# Side-chain swaps in a nanobody against an actinomycete DNA-binding protein

The starting design was a 122-residue nanobody, modelled against a DNA-binding protein from Actinomycetes, or possibly one domain of it.

Target sequence: MDANVIASLDPIRLAGARCAECGTTTFPAQADCPRCARRTMNRIELPTEGVLWTWTTQTFQPKAPYAAPSTGFEPFPVGYVDLGDVIVEARLEADPEALRVGTRMRLVPLTLLVDGGQPVIGYAFAPATGGSA

Starting nanobody: QVQLQESGGGLVQAGGSLRLSCAVSGSISSIARMDWYRQAPGKQRELVASLLRFGRTDYADSVKGRFTITRDNAKNTVYLQMNSLKPEDTAVYYCHARVPDADNPNIFYAYWGQGTQVTVSS

Co-folded model of the target and the binder:
């Protein structure tokens, strides 16, 4: 788990940073402001909801820390989610046929692998319009 | 580079209306999010209204139903229509923009206007 990417796991929250001088916001969190070139970034938690800006299908097995399931790699949707504060690239936990530009998305935990009963937890976004009444 | 200039503030009686304008110089199409903030004397600056991608809007609970944020791309201008004004709406109102870096959408730059005073008398 990279603390500059995931601020907490329960509930899951993403880490970002905002410059105290100029308001520049980044994901992941970092100390140096890319605009000011000074160590002026303060750590923040990013919003947990946003909108799908664009997406595609990951058709090749990604590098670490991704681990393919024991059944082998299968393509999955990946997208950019606009949180209003930054845009974040993430795996999308959705049927690709349900995705469209502008879909409301919510942050969810993603189990990357289970090794010896110990899950490795990442993040993803799923549609916010689940079956609520 | 984006520059923002507010106008339209002033003194108004309670129950009245004002429309604030935020003129945008530079590329309005590069802006991911436009906001109005306000800061009353002795208080922290607070978010009032946001205009996000795909026409999505959000409002602070205290102004819902009374304030409307809109955008006129042909005029490079964002507006805040303020109706049914109350003395507690008295504040300096600031236009604010968040703009993605041209190459890295994980970086949003912030731009602020200089503010316009709104005073609501009872």
């Amino acid at each position: 788990m990279d603390a500059n990417v995931i601020a907490s796991l329960d509930p899951i929250r993403l880490a970002g940073a905002r410059c105290a001088e100029c308001g520049t916001t980044t994901f992941p969190a970092q100390a140096d402001c890319p605009r000011c070139a000074r160590r002026t970034m303060n750590r923040i938690e990013l919003p947990t909801e946003g909108v799908l800006w664009t997406w595609t299908t990951q058709t090749f097995q990604p590098k670490a820390p991704y681990a393919a399931p024991s059944t082998g790699f299968e393509p999955f949707p990946v997208g950019y989610v606009d949180l209003g504060d930054v845009i974040v690239e993430a795996r999308l936990e959705a049927d690709p046929e349900a995705l469209r530009v502008g879909t409301r998305m919510r942050l969810v935990p993603l189990t990357l692998l289970v090794d010896g009963g110990q899950p490795v937890i990442g993040y993803a976004f799923a549609p916010a319009t689940g079956g609520s009444a | 580079q984006v520059q923002l200039q507010e106008s339209g503030g002033g003194l108004v009686q309670a129950g009245g209306s004002l429309r604030l304008s935020c003129a945008v110089s530079g590329s309005i199409s590069s802006i991911a999010r436009m906001d109005w903030y306000r800061q009353a004397p002795g208080k922290q600056r607070e978010l009032v209204a946001s205009l996000l991608r795909f026409g999505r809007t959000d409002y602070a609970d205290s102004v819902k139903g009374r304030f409307t944020i809109t955008r006129d791309n042909a005029k490079n201008t964002v507006y805040l229509q303020m109706n049914s004004l109350k003395p507690e709406d008295t504040a300096v109102y600031y236009c604010h923009a968040r703009v993605p870096d041209a190459d890295n959408p994980n970086i949003f730059y912030a731009y602020w206007g200089q503010g316009t005073q709104v005073t609501v008398s009872s």

All structures and binding effects described here were computed, not measured. Numbering is sequential along each chain and follows no antibody scheme.

The binder's CDR3 lay along the target, with Pro105, Asn106 and Phe108 forming backbone hydrogen bonds to target Ile87, Phe27 and Thr25, respectively. In CDR2, Phe54 rested on a largely hydrophobic target patch around Trp53, and Arg53 paired with target Asp82. Binder Arg33 (CDR1) and Arg98 (CDR3) both formed salt bridges with target Asp85.

## 1. Asn106→Gly and Phe108→Ser

According to the prediction, these CDR3 swaps made the binder better at holding the target. Gly106 kept the backbone bond to target Phe27 but gave up asparagine's packing there and its bond to the target Ile87 backbone. Ser108 kept the bond to target Thr25 and traded packing against target residues 84–87 for a hydrogen bond to the Asp85 backbone.

Binder Arg98, Pro100 and Pro105 gained contacts, suggesting that smaller side chains let the loop settle more closely. Both swaps were carried forward.

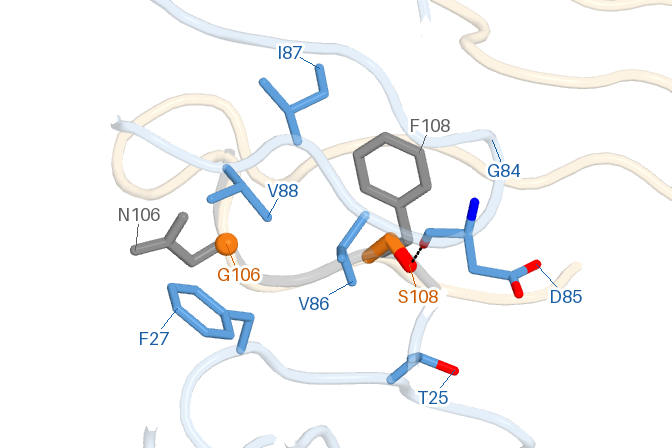
Phe108→Ser and Asn106→Gly near target Thr25, Phe27 and Asp85, with old side chains gray, new ones orange and target residues blue. Each close-up shows one of several predicted models, with close polar atoms joined by dashes; the text counts only contacts that most of the models share.

## 2. Ala32→Ile and Ala102→Pro

With these swaps in place, predicted binding stayed about level with the best design so far. In CDR1, Ala32 had only grazed target Asp82 and Gly84, whereas Ile32 packed against Gly84 and Ile87. CDR3 position 102 made no lasting contact in either form. The added packing brought no evident net gain, and neither swap was kept.

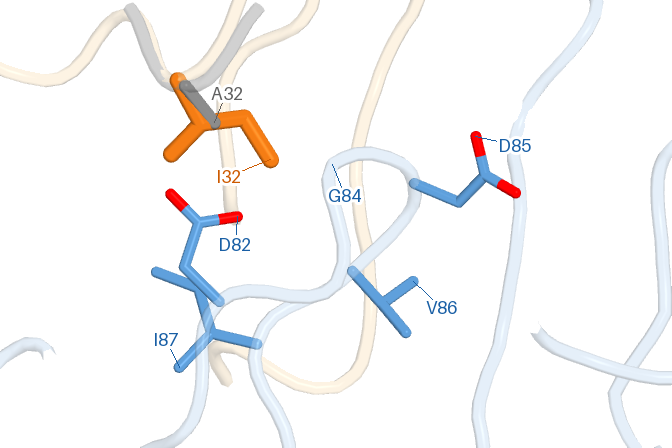
Ala32→Ile beside target Asp82, Gly84 and Ile87.

## 3. Arg56→Ile and Ser108→Phe

Computed binding went down with this pair. In CDR2, Ile56 packed against target Val51, which arginine had only brushed. Phe108 regained its packing on target residues 84–87 but lost serine's bond to the Asp85 backbone, and binder Pro100 left target Ile87. The ring may have kept the loop from settling, although its effect was not isolated. The candidate was dropped.

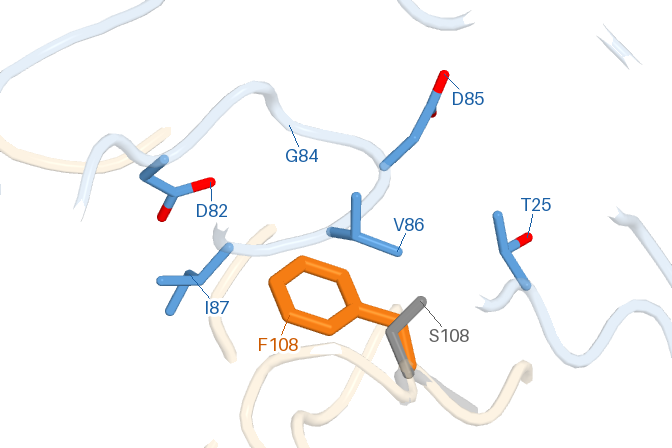
Ser108→Phe near target Thr25 and residues 84–87.

## 4. Pro105→Trp and Tyr111→Trp

The prediction had these CDR3 swaps making the binder worse at holding the target. Trp105 added target Trp53 to proline's packing partners, Tyr80 and Ile87, but lost the backbone bond to Ile87. Trp111 leaned on target Arg35, which tyrosine had scarcely reached.

Binder Ile31 gained contact with target Trp53, while Phe54 slipped off target Val51 and Gly102, and Pro100 off Ile87. The added bulk probably disturbed the existing fit. Neither swap was retained.

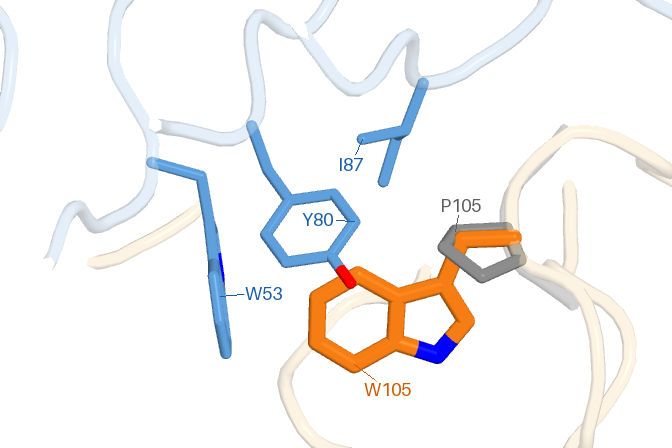
Pro105→Trp against target Trp53, Tyr80 and Ile87.

## 5. Phe54→Trp and Arg98→Gln

With these swaps, modelled binding fell. Trp54 kept target Val51 and Trp53 but exchanged Val101 and Gly102 for Asp82, on which binder Arg53 no longer packed. Gln98 retained a hydrogen bond to target Thr25 but lost arginine's contacts with Gly23 and Asp85. Its neutral side chain removed a like-charge approach to target Arg18, though binder Arg33 acquired one. Either set of lost contacts could explain the decline, and the pair was discarded.

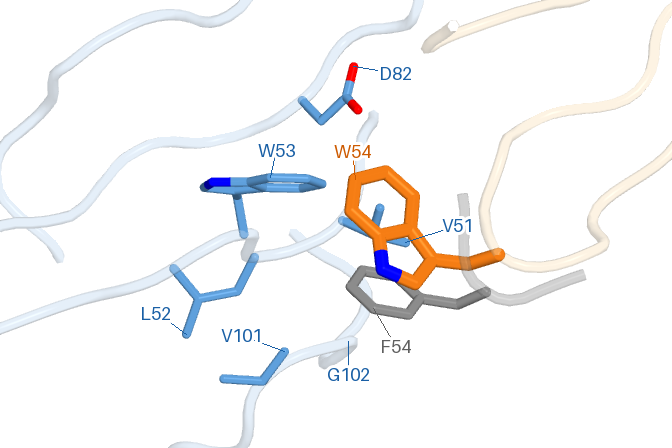
Phe54→Trp among target Val51, Trp53, Asp82, Val101 and Gly102.

## 6. Arg53→Ser and Pro100→Leu

Predicted binding went up with this pair. Binder Ser53 replaced arginine's salt bridge to target Asp82, and its packing there and on Trp53, with a hydrogen bond to Asp82. Leu100 packed against target Ile87 as proline had, and binder Ile107 reached target Thr26.

A short hydroxyl side chain may satisfy the aspartate with less loss of mobility, or leucine may cover Ile87 better. Both swaps entered the best design so far.

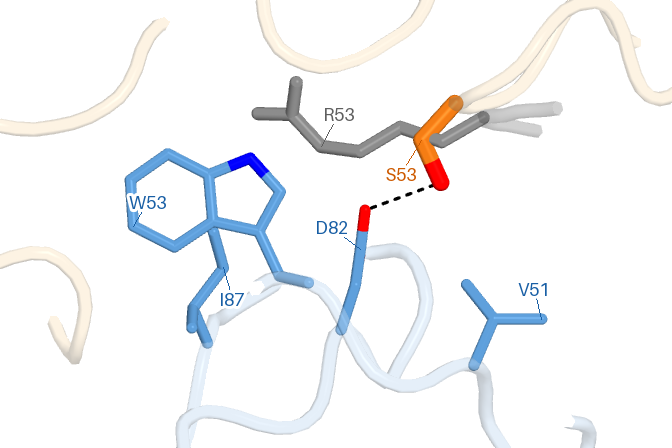
Arg53→Ser near target Trp53 and Asp82.

## 7. Arg33→Asn and Ala110→Val

According to the prediction, this pair made the binder far worse at holding the target, and no reliable complex emerged. Neutral asparagine could not reproduce Arg33's salt bridge to target Asp85. Ala110 had sat against target Gly23, its backbone bonded to Arg35, where a branched valine may have been crowded. The candidate was set aside.

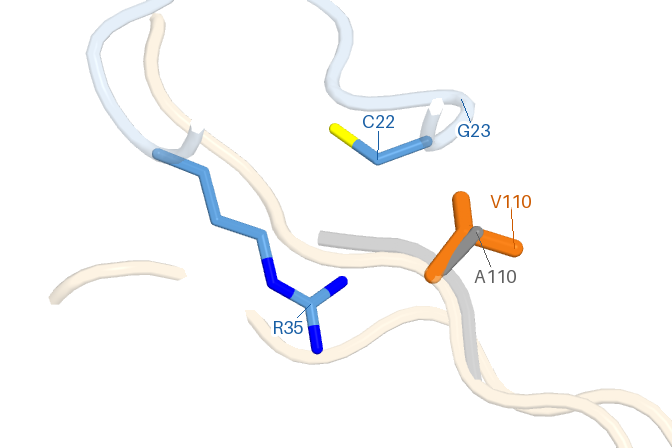
Ala110→Val near target Cys22, Gly23 and Arg35, with the variant laid onto the earlier pose.

## 8. Arg33→Asn and Tyr109→Phe

With these swaps in place, computed binding fell sharply. Phe109 preserved tyrosine's packing on target Thr24 and Arg35. Asn33, however, lost the bridge to target Asp85 and only skimmed Gly84, while binder Ile107 left target Thr26. The missing charge pair was the likelier cause, since the ring's contacts survived. Neither swap was kept.

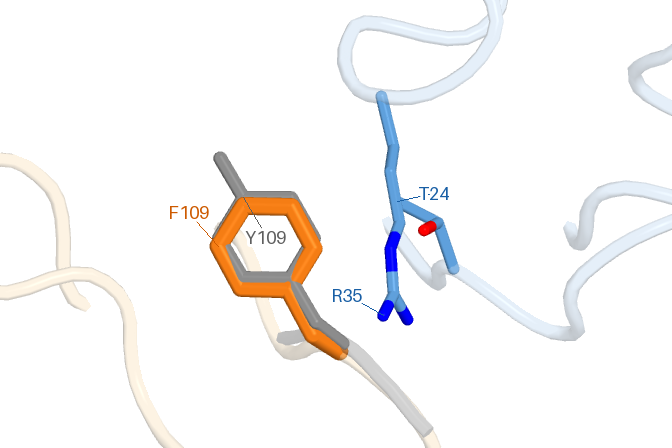
Tyr109→Phe against target Thr24 and Arg35.

## 9. Arg33→Met and Phe54→Met

Predicted binding went down steeply with the two methionines, leaving the binder's position uncertain. Met33 offered length but no charge for target Asp85. Met54 put a flexible chain in place of the ring that had covered target Val51, Trp53, Val101 and Gly102. Either loss could have mattered, and both swaps were dropped.

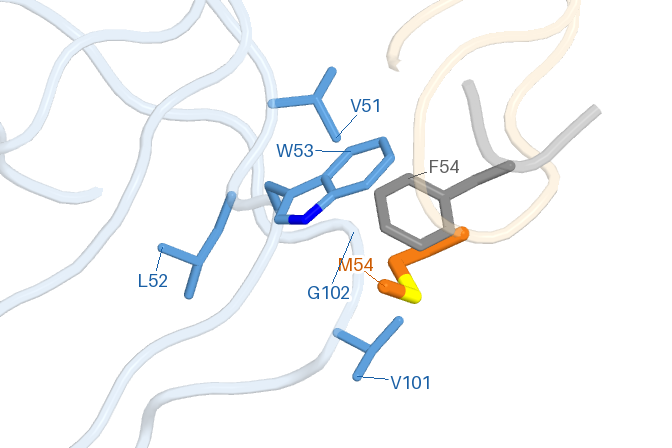
Phe54→Met near target Val51, Trp53, Val101 and Gly102.

## 10. Leu100→Ile and Ser108→Phe

The model rated this candidate far worse at holding the target and gave no dependable placement. Ile100 moved the branch point of a side chain that had rested on target Ile87. Phe108 removed the hydroxyl available to the target Asp85 backbone. Because the starting design had accommodated Phe108, the ring alone seemed an incomplete explanation; it may have competed for space with residue 100. The pair was not carried forward.

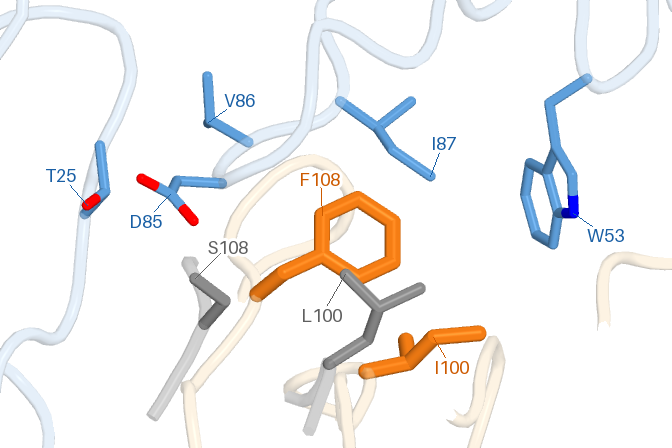
Ser108→Phe and Leu100→Ile near target Thr25, Asp85 and Ile87.

## 11. Gly106→Met and Ser108→Tyr

With this pair in place, modelled binding dropped greatly, and no convincing complex formed. Both swaps enlarged residues whose backbones had bonded to the target, at Phe27 and Thr25. Crowding plausibly prevented this close, strand-like pairing. The best design so far was unchanged.

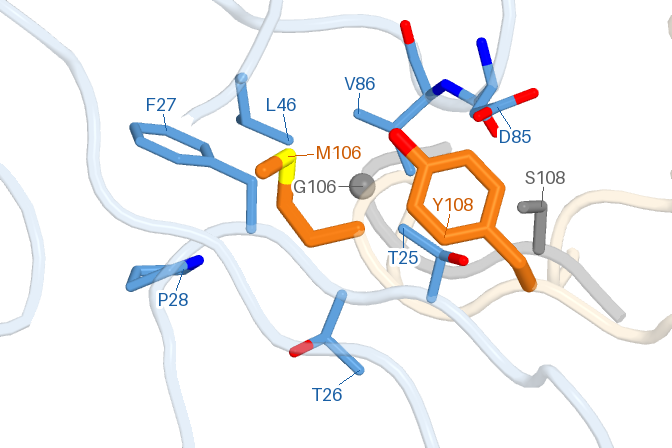
Ser108→Tyr and Gly106→Met near target Thr25, Phe27 and Asp85, with the variant laid onto the earlier pose.

## 12. Phe54→Asp and Gly106→Arg

Computed binding went far down with these swaps, and the binder could not be placed reliably. Asp54 brought a charge, costly to bury, to the hydrophobic patch around target Val51 and Trp53. Arg106 added a long, charged chain where glycine had bonded to the target Phe27 backbone. Either could have disrupted the fit, and neither was retained.

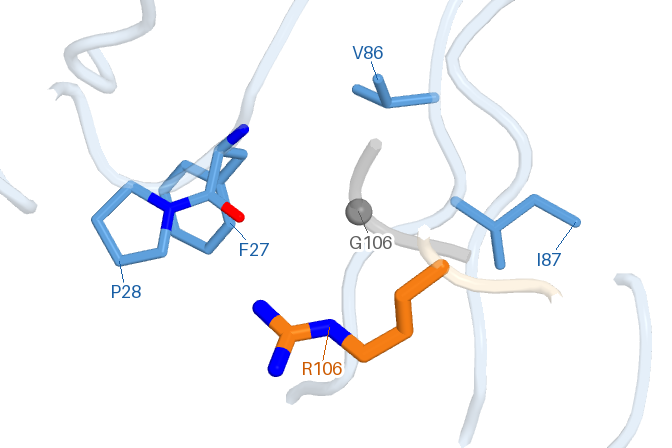
Gly106→Arg near target Phe27, Pro28 and Val86, with the variant laid onto the earlier pose.

## 13. Pro105→Ser and Tyr111→Thr

According to the prediction, these swaps left the binder much worse at holding the target, with no well-defined arrangement. Pro105 had both packed against and backbone-bonded to target Ile87, and Tyr111 had rested on target Arg35. The small polar replacements offered less packing surface, and losing proline may also have loosened CDR3. The candidate was discarded.

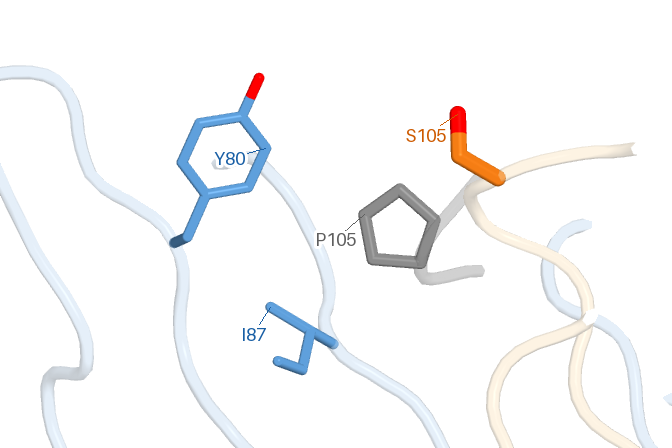
Pro105→Ser near target Tyr80 and Ile87, with the variant laid onto the earlier pose.

## 14. Ile28→Phe and Ile31→Val

With these CDR1 swaps, predicted binding stayed roughly level. Neither position touched the target consistently before or after, which probably explained the tolerance. The isoleucines remained in the best design so far.

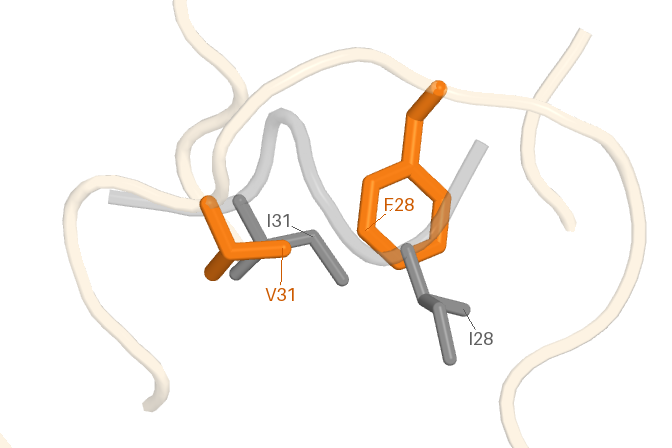
Ile28→Phe and Ile31→Val, with the old binder laid onto the new pose and no target residue close enough to draw.

## 15. Gly106→Leu and Ile107→Leu

Modelled binding went down markedly with the two leucines, and no trustworthy complex was obtained. Ile107 had packed against target Thr26 and Pro34, and leucine altered its shape. The larger change was at binder position 106, where a bulky side chain may again have obstructed the backbone bond to target Phe27. Both swaps were dropped.

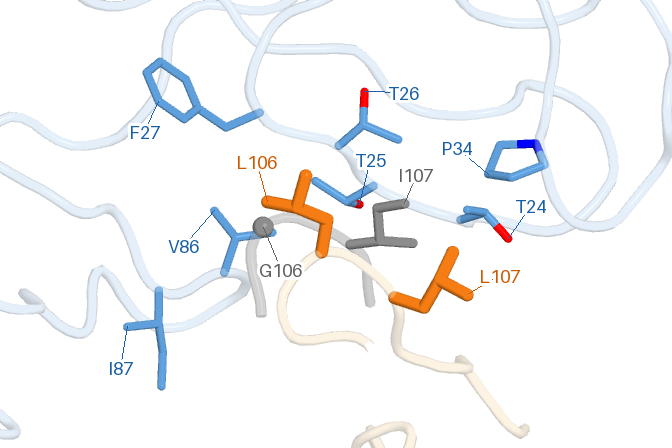
Gly106→Leu and Ile107→Leu near target Thr26, Phe27 and Pro34, with the variant laid onto the earlier pose.

## 16. Ala32→Ile and Gly55→Asp

The prediction had this pair making the binder better at holding the target. Ile32 packed against target Asp85, the partner of binder Arg33, where alanine had made no lasting contact. CDR2 position 55 stayed clear of the target in both forms.

Ile32 may have helped shield the salt bridge. However, it had brought no net gain in candidate 2, with different contacts and a different accompanying swap, so an indirect effect of Asp55 remained possible. Both swaps were carried forward.

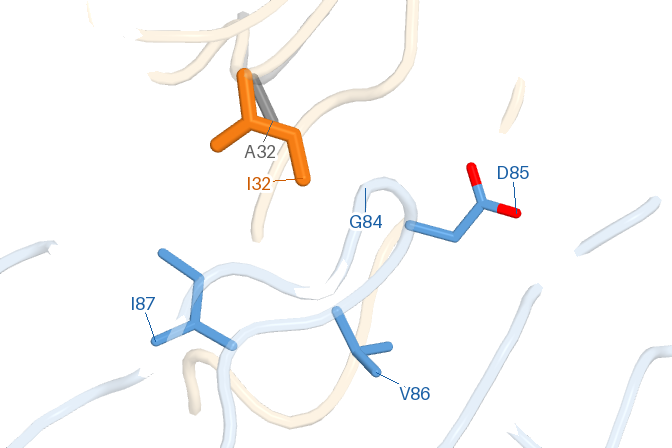
Ala32→Ile beside target Gly84, Asp85 and Ile87.

## 17. Arg33→Trp and Ser53→Glu

With these swaps in place, predicted binding fell steeply, and the binder had no reliable position. Trp33 removed the positive partner of target Asp85. Glu53 introduced a negative charge where serine had hydrogen-bonded to target Asp82, probably causing repulsion. Neither swap was kept.

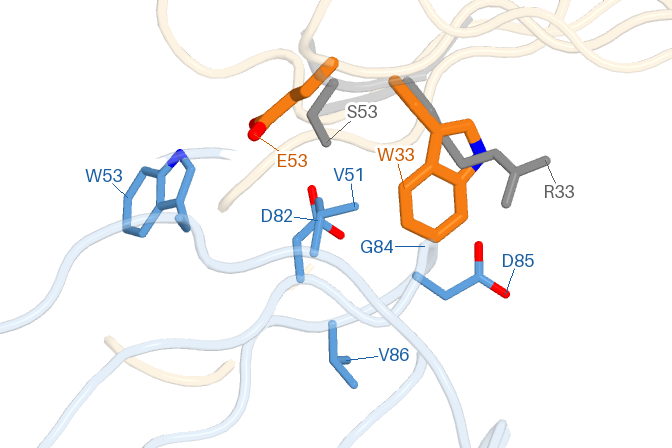
Arg33→Trp and Ser53→Glu near target Asp82 and Asp85, with the variant laid onto the earlier pose.

## The best design and what the target wants

Candidate 16 was the best overall, with a confidently modelled interface and far better predicted binding than the start. It carried Ala32→Ile, Arg53→Ser, Gly55→Asp, Pro100→Leu, Asn106→Gly and Phe108→Ser.

Final nanobody: QVQLQESGGGLVQAGGSLRLSCAVSGSISSIIRMDWYRQAPGKQRELVASLLSFDRTDYADSVKGRFTITRDNAKNTVYLQMNSLKPEDTAVYYCHARVLDADNPGISYAYWGQGTQVTVSS

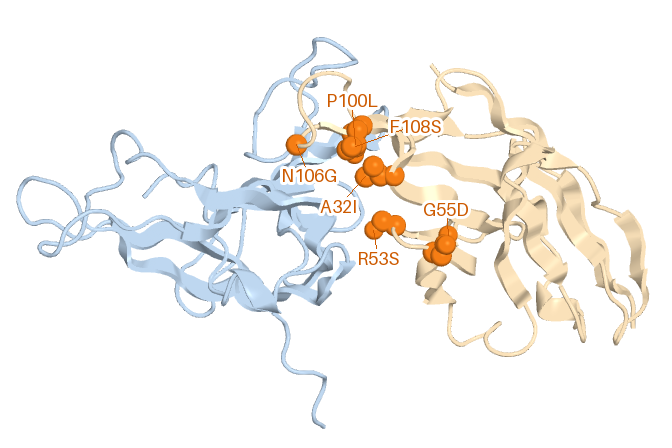
The whole final complex, with the target pale blue, the binder pale orange and side chains that differ from the start as orange spheres.

Because swaps came in pairs, preferences at single positions remained inferences. The predictions favored a CDR3 lying backbone to backbone with target Thr25, Phe27 and Ile87, using a rigid Pro105 and small Gly106 and Ser108. Around these, binder Leu100 covered target Ile87, Ile107 met Pro34, Tyr109 lay on Thr24 and Arg35, and a compact Ala110 sat against Gly23.

At target Asp85, the predictions favored positive charge from binder Arg33 and Arg98, with Ile32 packed alongside; every candidate lacking Arg33 fared far worse. Target Asp82 was served by a small hydrogen-bond donor, binder Ser53, and the hydrophobic patch around target Trp53 by the ring of binder Phe54.

The predictions argued against removing either arginine, adding bulk at binder positions 105, 106 or 108, replacing Phe54, and placing an acidic side chain opposite target Asp82.